# Designing a two-helix grip on a phytoene/squalene synthetase

The target is a phytoene/squalene synthetase from Povalibacter, in a sequence that may be only one domain of the protein. Enzymes of this family join two prenyl diphosphate molecules into the long precursors of sterols and carotenoids.

Target sequence: MEDHALNPDLRRQIEAMHTELRQVDSVDPQSRTLLIELLGDITRLLEKSGPGPAEDHNLAERLDELAVHFEAEHPSLGNALRRVVDALGKAGI

The binder is an 86-residue minibinder that meets the target with two helices.

Starting design: MSSSGGSEEEELAELLEQQVKHTRVLIKFVKVIKSLTEILLERNPGNEEVARELRIAIKELKEIIKYWKEELKEQEKAYEEAKKAS

Structure prediction before any mutation:
Amino acid sequence: MEDHALNPDLRRQIEAMHTELRQVDSVDPQSRTLLIELLGDITRLLEKSGPGPAEDHNLAERLDELAVHFEAEHPSLGNALRRVVDALGKAGI
Amino acid sequence: MSSSGGSEEEELAELLEQQVKHTRVLIKFVKVIKSLTEILLERNPGNEEVARELRIAIKELKEIIKYWKEELKEQEKAYEEAKKAS
């Protein structure tokens, strides 16, 4: 119950994001697809007790695709996403 | 009631509504990424370089959320003004 308060919040945020993505016309189809796939990757990560190399690699690839996708319009988000990707690579997970 | 200029003002309101919806989605997305990053930090305690980078990323993501929440307030105000005019 008290072990990972962030996990329940993240699950609720993922569910809210799925609902929003289905209803919003302002998100282009490519962005919608990338975000849905990222949410799936995150969900699978949360269901494991620890990081696995193959799944962390898929997550890092997904985040990098999102960074490339968003960086032109949102440079600060692109930079933050790349920092997360770089950290995952350094972790060697 | 309705006004003869409503279609142009309705088009502006629709554009602003889409802007509001778009910003809300982006804020939710960044919150998800921040939460993920916090979990990654918690799960990788022994790698000091990784932890440092993740903490920096969390700070950057918090600042993006703060900035976009302020932008959202302005967008919502503009939308409400346009909606009243239509």

The site is mostly helical and rich in greasy side chains, among them the target's Leu10, Met17, Leu38, Phe70, Leu77 and Leu81. Charged and polar residues border it: Gln13 and Glu20 near the binder's helix 1, Arg83 and Lys90 near helix 2, and a loop around Ser26. In the starting design, binder Phe29 sat among the greasy residues, while Glu49, Glu53 and Glu60 paired with the target's basic ones.

Everything here, structures and outcomes alike, was computed rather than measured. Each design was built on the incumbent, the best design so far.

## Lysine 28 to histidine, serine 35 to leucine, glutamate 38 to tryptophan

All three mutations sat on helix 1. Relative to the incumbent, they were predicted to leave association with the target about unchanged, so the start stayed in place. Lys28 had rested on the target's Glu20; His28 hydrogen-bonded to Gln13 instead. Leu35 kept touching Leu10 but gave up serine's hydrogen bond to Gln13, and Trp38 found no steady partner. These small trades may simply have balanced out.

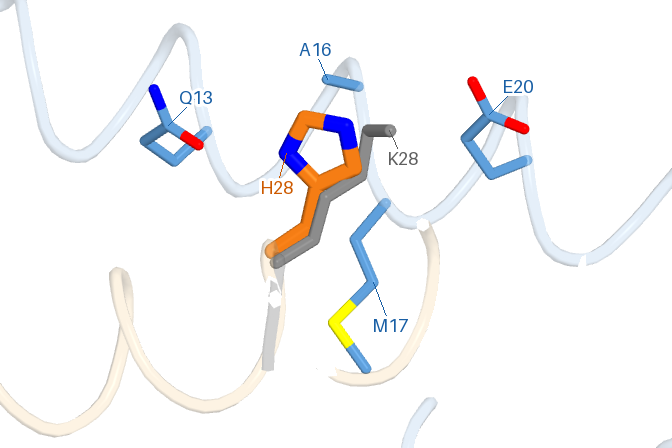
Lysine 28 to histidine in the binder (old side chain gray, new one orange), with the target's Gln13, Ala16, Met17 and Glu20 in blue. The close-ups each come from a single predicted structure, whose polar contacts are dashed; some don't hold up in repeat predictions, and the text doesn't count them.

## Glutamate 53 to alanine, alanine 57 to lysine, isoleucine 64 to aspartate

These mutations fell along helix 2. Together they were expected to lower affinity for the target by a large margin, and none was kept. Glu53 had formed a salt bridge with the target's Arg83, Ala57 had touched the same arginine, and Ile64 had rested on Ser76 and Leu77. The model could not place this variant reliably, so its new contacts can't be read. Bringing Lys57 towards Arg83 probably set two positive charges against each other.

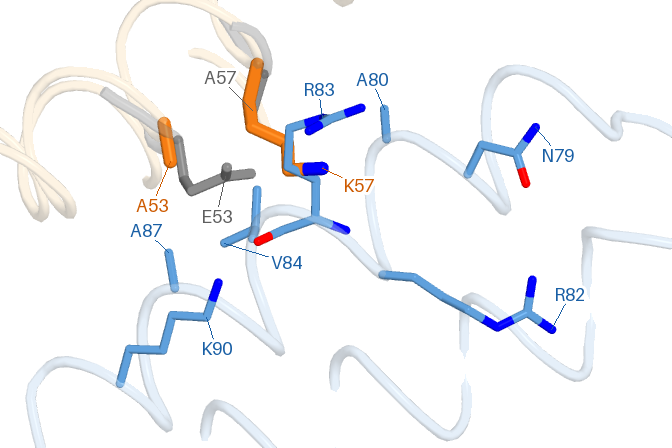
Alanine 57 to lysine and glutamate 53 to alanine, laid onto the earlier design's pose near the target's Arg83, Ala87 and Lys90.

## Lysine 28 to serine, isoleucine 33 to tryptophan, glutamate 49 to isoleucine

Two mutations were on helix 1 and one on helix 2. The bottom line on the trio was much poorer predicted binding, and the incumbent stood. Before the change, Lys28 met the target's Glu20, Ile33 met Leu81, and Glu49 paired with Lys90. Again no dependable pose emerged. One plausible factor is size, since tryptophan is much bulkier than the isoleucine it replaced, but the three changes can't be separated.

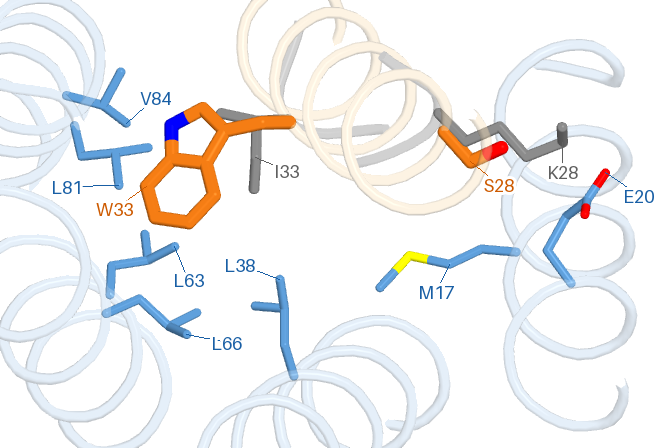
Isoleucine 33 to tryptophan and lysine 28 to serine, with the target's Met17, Glu20, Leu38 and Leu81 among the residues drawn.

## Glutamine 18 to glycine, valine 32 to isoleucine, leucine 61 to phenylalanine

The first two mutations were on helix 1, the third on helix 2. As a set they likely favored complex formation, a plain predicted gain, and all three were carried forward. Gly18 lost glutamine's hydrogen bond to the backbone of the target's Ser26. Meanwhile Ile32 extended valine's contacts with Leu10 and Gln13 to Ile14, Met17 and Leu39, and Phe61 reached Leu77, Leu81 and Val84 as well as Ala80. The larger greasy side chains probably outweighed the lost hydrogen bond.

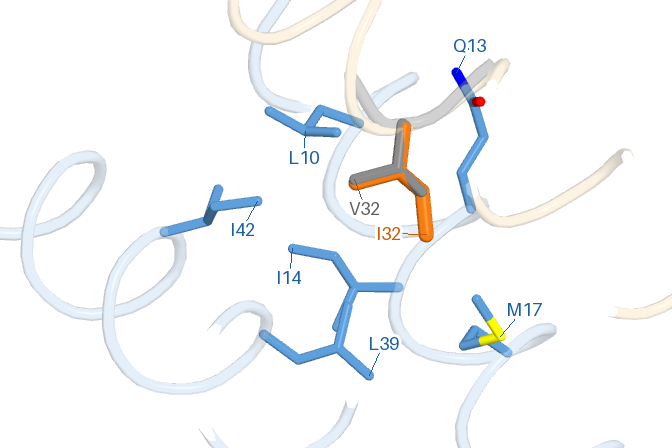
Valine 32 to isoleucine, with the target's Leu10, Gln13, Ile14, Met17 and Leu39.

## Lysine 28 to asparagine, glutamate 42 to arginine, alanine 57 to tyrosine

Relative to the new incumbent, these mutations were predicted to weaken association with the target greatly, and they were dropped. Asn28 lost lysine's salt bridge with the target's Glu20 and kept only marginal contact. Arg42, like the glutamate before it, only grazed Leu6. Tyr57 touched Ala87 in addition to Arg83, so that site gained contact while the design lost ground. Losing the charge pair at Glu20 may have contributed, though it need not be the whole story.

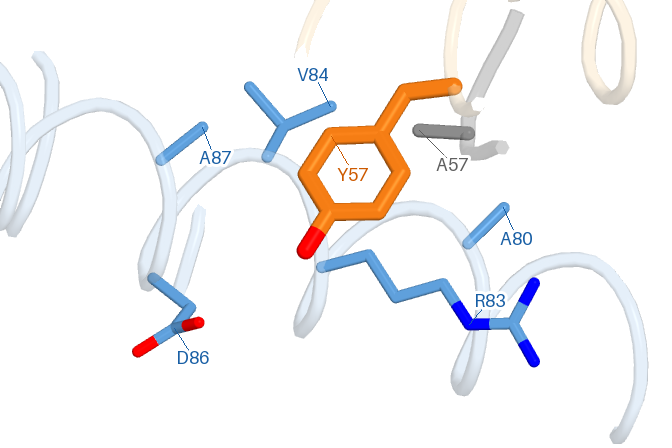
Alanine 57 to tyrosine, with the target's Ala80, Arg83, Val84, Asp86 and Ala87.

## Lysine 21 to glutamate, isoleucine 33 to valine, serine 35 to asparagine

All three positions were on helix 1. The combination was expected to raise affinity for the target, again by a plain step, and it became the incumbent. Glu21 kept lysine's contact with the target's Val24 and added a hydrogen bond to Ser26. Val33 still touched Leu81 but no longer Leu38, while Asn35 matched serine's contacts with Leu10 and Gln13. The added polar contact at Ser26 is the likeliest visible reason, though the mutations were not tested apart.

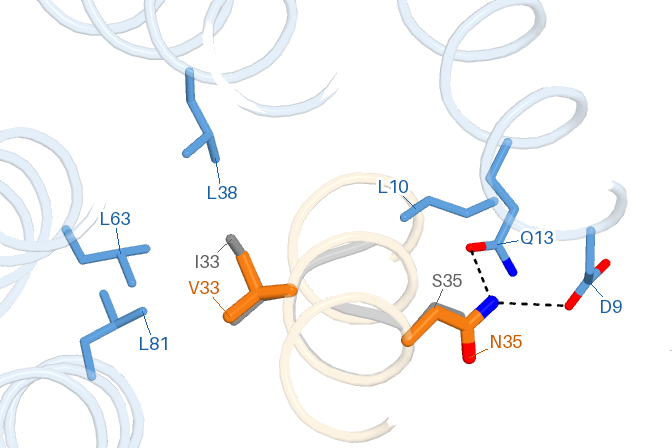
Serine 35 to asparagine and isoleucine 33 to valine, with the target's Leu10, Gln13, Leu38 and Leu81.

## Glutamate 21 to isoleucine, glutamate 53 to tyrosine, isoleucine 56 to glutamate

The bottom line here was poorer predicted binding, so Glu21, Glu53 and Ile56 stayed. Ile21 still touched the target's Val24 but could not keep the hydrogen bond to Ser26. Tyr53 gave up the salt bridge with Arg83 for broader contact with Arg83, Asp86, Ala87 and Lys90. Glu56 created a new salt bridge with Arg83. Moving a charge from 53 to 56 evidently did not compensate for the rest, perhaps because the polar partner at Ser26 was lost.

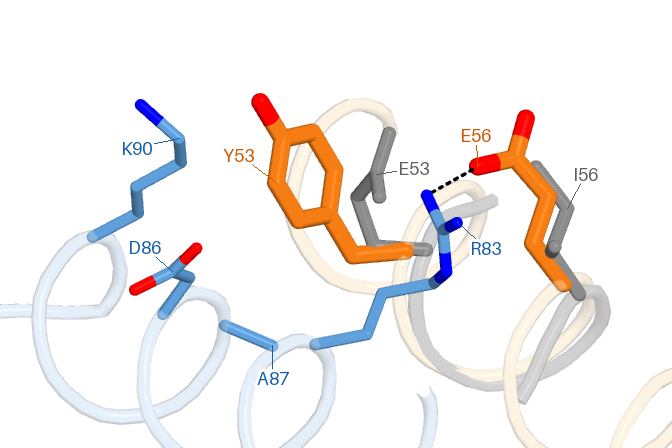
Glutamate 53 to tyrosine and isoleucine 56 to glutamate, with the target's Arg83, Asp86, Ala87 and Lys90.

## Leucine 26 to isoleucine, asparagine 35 to valine, glutamate 42 to leucine

These helix 1 mutations likely disfavored complex formation, with a large predicted loss, and were not kept. Ile26 held on to the target's Phe70 but lost His74. Val35 kept Leu10 and lost the hydrogen bond to Gln13, as expected of a side chain with no polar group. Leu42 gained firmer contact with Leu6. These modest shifts don't fully explain so large a drop.

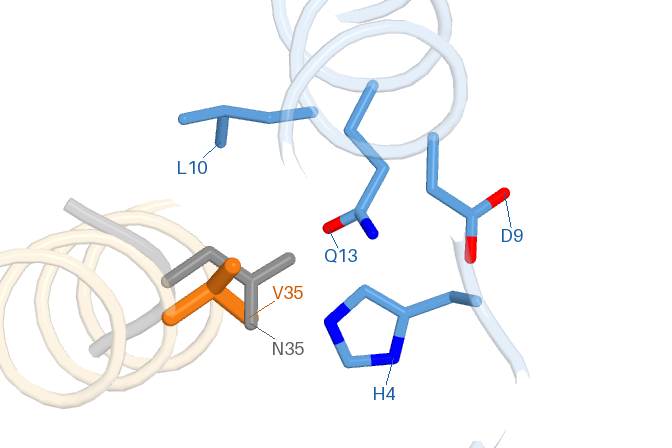
Asparagine 35 to valine, with the target's His4, Asp9, Leu10 and Gln13.

## Isoleucine 32 to lysine, phenylalanine 61 to alanine, tryptophan 68 to tyrosine

Relative to the incumbent, this design was predicted to associate far more weakly with the target. Ile32 had been surrounded by Leu10, Ile14, Met17 and Leu39, and Phe61 by Leu77, Ala80, Leu81 and Val84; Trp68 had touched His74. The variant had no trustworthy pose. A charged lysine in a greasy pocket and a small alanine in place of a large ring are both likely liabilities. The incumbent was unchanged.

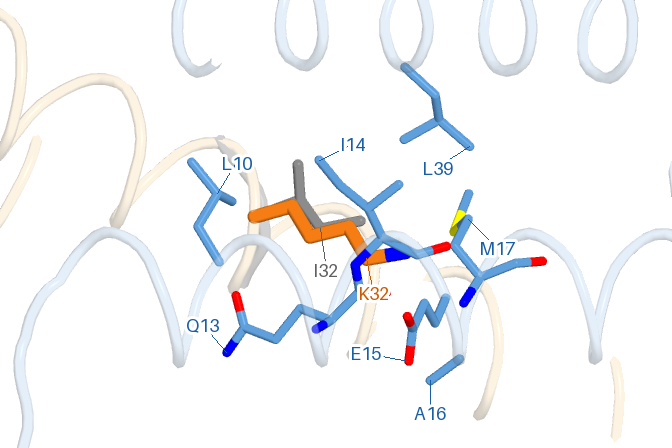
Isoleucine 32 to lysine, laid onto the earlier design's pose near the target's Leu10, Ile14, Met17 and Leu39.

## Leucine 26 to tyrosine, asparagine 35 to leucine, leucine 36 to isoleucine

Also on helix 1, this set was expected to lower affinity for the target sharply, and was set aside. Tyr26 hydrogen-bonded to the target's His74 and touched Leu77, but lost Phe70. Leu35 dropped the hydrogen bond to Gln13. Ile36 exchanged Leu59 for Leu38 while keeping Ile42. Losing greasy contact with Phe70 may have hurt, but the blame can't be divided among the three.

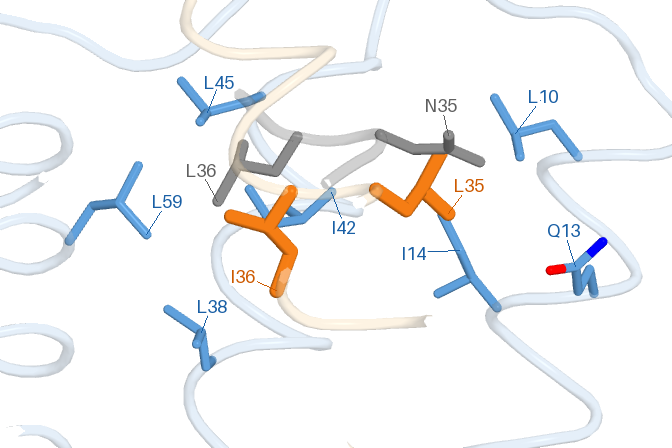
Leucine 36 to isoleucine and asparagine 35 to leucine, with the target's Leu10, Gln13, Leu38, Ile42 and Leu59.

## Glutamate 21 to leucine, glutamate 60 to aspartate, phenylalanine 61 to tyrosine

The bottom line on this group was far poorer predicted binding, and the incumbent held. Leu21 lost the hydrogen bond to the target's Ser26. Asp60, one carbon shorter than glutamate, only grazed Ala80 and Arg83, without the salt bridge. Tyr61 gained a hydrogen bond to the backbone of Ala80 but let go of Leu77 and Leu81. The extra hydroxyl probably suits this greasy patch less well than plain phenylalanine.

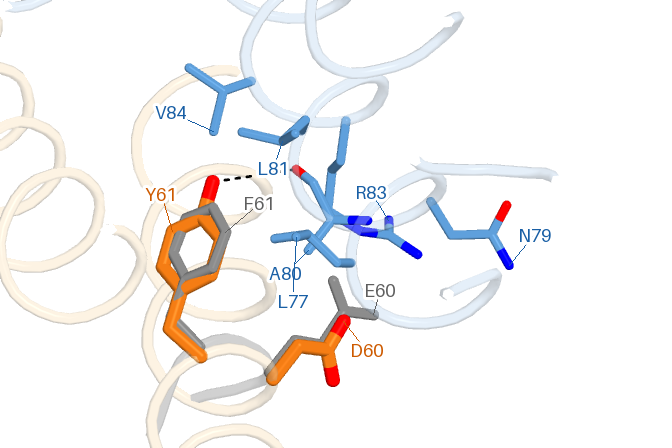
Phenylalanine 61 to tyrosine and glutamate 60 to aspartate, with the target's Leu77, Ala80, Leu81, Arg83 and Val84.

## Glycine 18 to alanine, histidine 22 to arginine, glutamate 60 to valine

These mutations likely left complex formation about unaffected, by prediction, so there was no reason to replace the incumbent. Ala18 grazed the target's Ser26 just as glycine had. Arg22 touched Ser26 but lost the hydrogen bond made by histidine's backbone. Val60 kept Ala80 and gave up Arg83, salt bridge included. That pairing therefore looks dispensable, at least in this company.

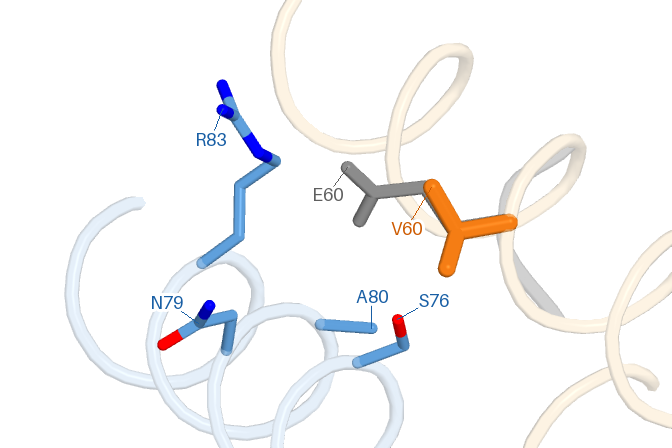
Glutamate 60 to valine, with the target's Ser76, Asn79, Ala80 and Arg83.

## Phenylalanine 29 to tyrosine, isoleucine 39 to threonine, glutamate 60 to glutamine

Relative to the incumbent, this set was predicted to weaken association with the target greatly, and it was rejected. Phe29 had touched seven target residues; Tyr29 kept Leu35, Leu38 and Leu66 but lost Met17, Phe70, Leu77 and Leu81. Thr39 barely met Leu10 and lost Leu6. Gln60 hydrogen-bonded to Asn79 and Arg83. Adding polar groups at two greasy positions is the likely problem.

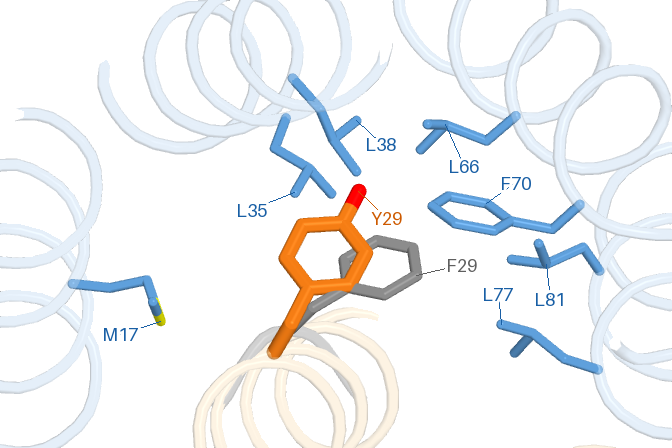
Phenylalanine 29 to tyrosine, with the target's Met17, Leu35, Leu38, Leu66, Phe70, Leu77 and Leu81.

## Glutamate 21 to lysine, isoleucine 32 to valine, asparagine 35 to serine

This design restored three residues of the start. It was expected to lower affinity for the target, a plain loss, and the incumbent remained. Lys21 only grazed the loop and lost the hydrogen bond to Ser26. Val32, smaller than isoleucine, kept Gln13 but not Leu10, Ile14, Met17 or Leu39. Ser35 reproduced asparagine's contacts, so the cost more likely lay at 21, 32 or both.

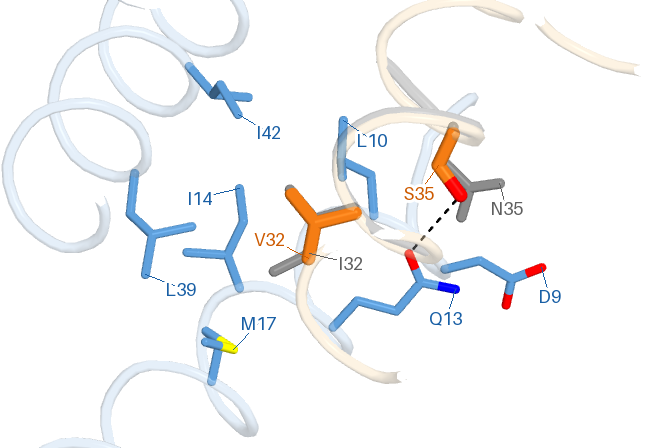
Isoleucine 32 to valine and asparagine 35 to serine, with the target's Leu10, Gln13, Ile14, Met17 and Leu39.

## Leucine 26 to valine, asparagine 35 to glycine, glutamate 53 to aspartate

The bottom line was predicted binding about unaffected, and the incumbent stayed. Val26 had no steady contact with the target, and Gly35 merely grazed Leu10. Asp53 switched its salt bridge from Arg83 to Lys90. Keeping a negative charge there may have helped, but the contacts don't explain why the losses at 26 and 35 cost so little.

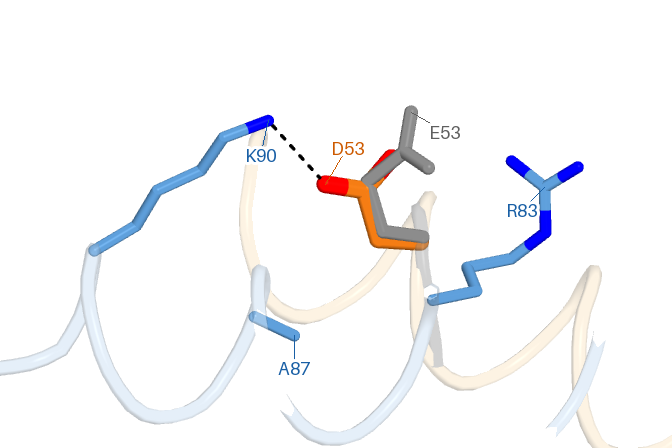
Glutamate 53 to aspartate, with the target's Arg83, Ala87 and Lys90.

## Asparagine 35 to aspartate, leucine 54 to valine, alanine 57 to tyrosine

This trio likely disfavored complex formation, with a large predicted loss, and was not adopted. Asp35 preserved the contacts with the target's Leu10 and Gln13. Val54 only grazed Ala87 and lost Val84, while Tyr57 added Val84 and Ala87 to Arg83. Valine's smaller size may explain the weaker hold at 54; bulk at 57 is another suspect.

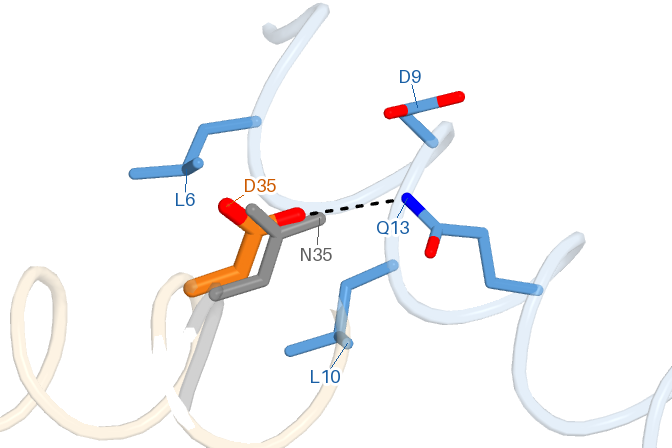
Asparagine 35 to aspartate, alongside the target's Leu6, Asp9, Leu10 and Gln13.

## Asparagine 35 to aspartate, arginine 43 to methionine, alanine 57 to glutamine

Relative to the incumbent, these mutations were predicted to leave association with the target about unchanged, and none was carried forward. Asp35 again held Leu10 and Gln13, despite sitting near the like-charged Asp9. Met43 settled on Leu45, and Gln57 touched Ala80, Arg83 and Val84. Aspartate at 35 is thus tolerable in some company, and probably not the sole cause of the previous design's fall.

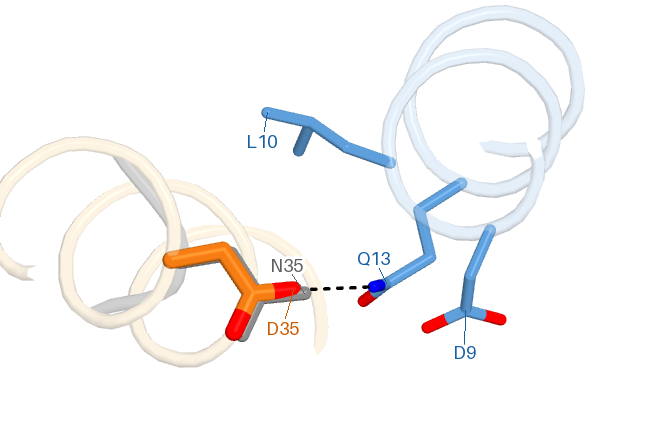
Asparagine 35 to aspartate, seen with the target's Asp9, Leu10 and Gln13.

## Lysine 28 to asparagine, asparagine 35 to glutamine, glutamate 53 to aspartate

This design was expected to leave affinity for the target roughly intact, so the incumbent kept its place. Asn28 replaced lysine's salt bridge with a hydrogen bond to the target's Glu20. Gln35 kept Leu10 without the bond to Gln13, and Asp53 again paired with Lys90. Polar contact with Glu20 may be enough at 28, without a full charge.

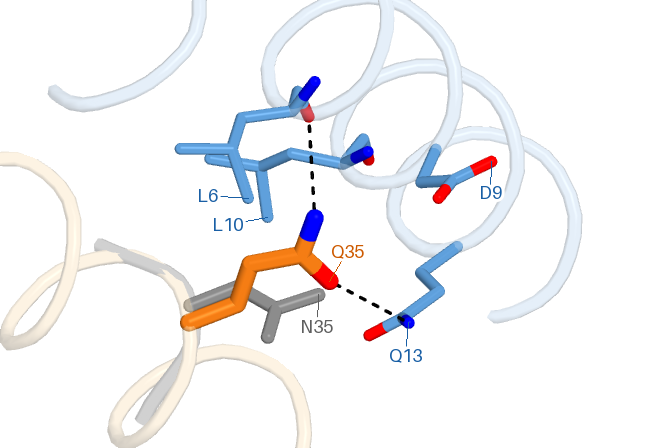
Asparagine 35 to glutamine, with the target's Leu6, Asp9, Leu10 and Gln13.

## Leucine 36 to isoleucine, glutamate 53 to methionine, isoleucine 56 to glutamate

The bottom line on these mutations was poorer predicted binding, and they were left out. Ile36 kept the target's Ile42 and gained Leu10 but lost Leu59. Met53 touched Asp86, Ala87 and Lys90 without any salt bridge, and Glu56 barely met Arg83. The missing negative charge at 53 is a reasonable suspect, though not an isolated one.

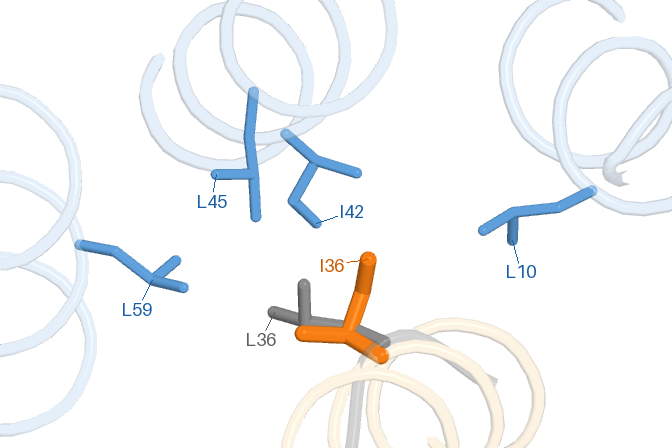
Leucine 36 to isoleucine, with the target's Leu10, Ile42, Leu45 and Leu59.

## The best design

The best design overall was the one that introduced Glu21, Val33 and Asn35 on top of Gly18, Ile32 and Phe61. It was predicted to be far better than the start, with a confidently modelled interface.

Final design: MSSSGGSEEEELAELLEGQVEHTRVLIKFVKIVKNLTEILLERNPGNEEVARELRIAIKEFKEIIKYWKEELKEQEKAYEEAKKAS

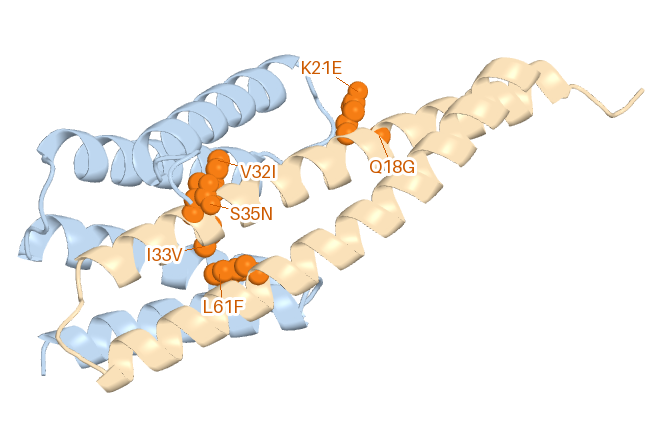
The whole final complex, with the target in pale blue, the binder in pale orange and the side chains that differ from the start as orange spheres.

## What this target wants from a binder

The predictions favor a greasy core on helix 1. Position 32 wants isoleucine: valine and lysine both came with losses. Phenylalanine at 29 and isoleucine at 39 look valuable, though their polar replacements were tried only together. Leucine at 36 seems preferable to isoleucine, and a tryptophan at 33 is best avoided. Position 26 is less clear, since valine was tolerated in one set while isoleucine and tyrosine appeared in failing ones.

On helix 2, position 61 favors phenylalanine over leucine, alanine or tyrosine, facing the target's Leu77, Ala80, Leu81 and Val84. Position 57 is safest kept small: glutamine was tolerated, but both designs with tyrosine and the one with lysine fell far.

Charge matters at the edges. Position 21 favors glutamate, which can reach the target's Ser26; isoleucine, leucine and lysine all accompanied losses. Position 53 favors a negative charge facing Arg83 or Lys90, with aspartate as good as glutamate. At 28, a partner for Glu20 or Gln13 seems useful, but asparagine's results were mixed. Glutamate at 60 is not strictly required, since valine was tolerated.

Position 35 is forgiving: glycine, glutamine and aspartate each appeared in a design that held level, so its hydrogen bond to Gln13 looks helpful at most. Because every design changed three residues at once, these lessons are leads for single-mutation tests, not settled rules.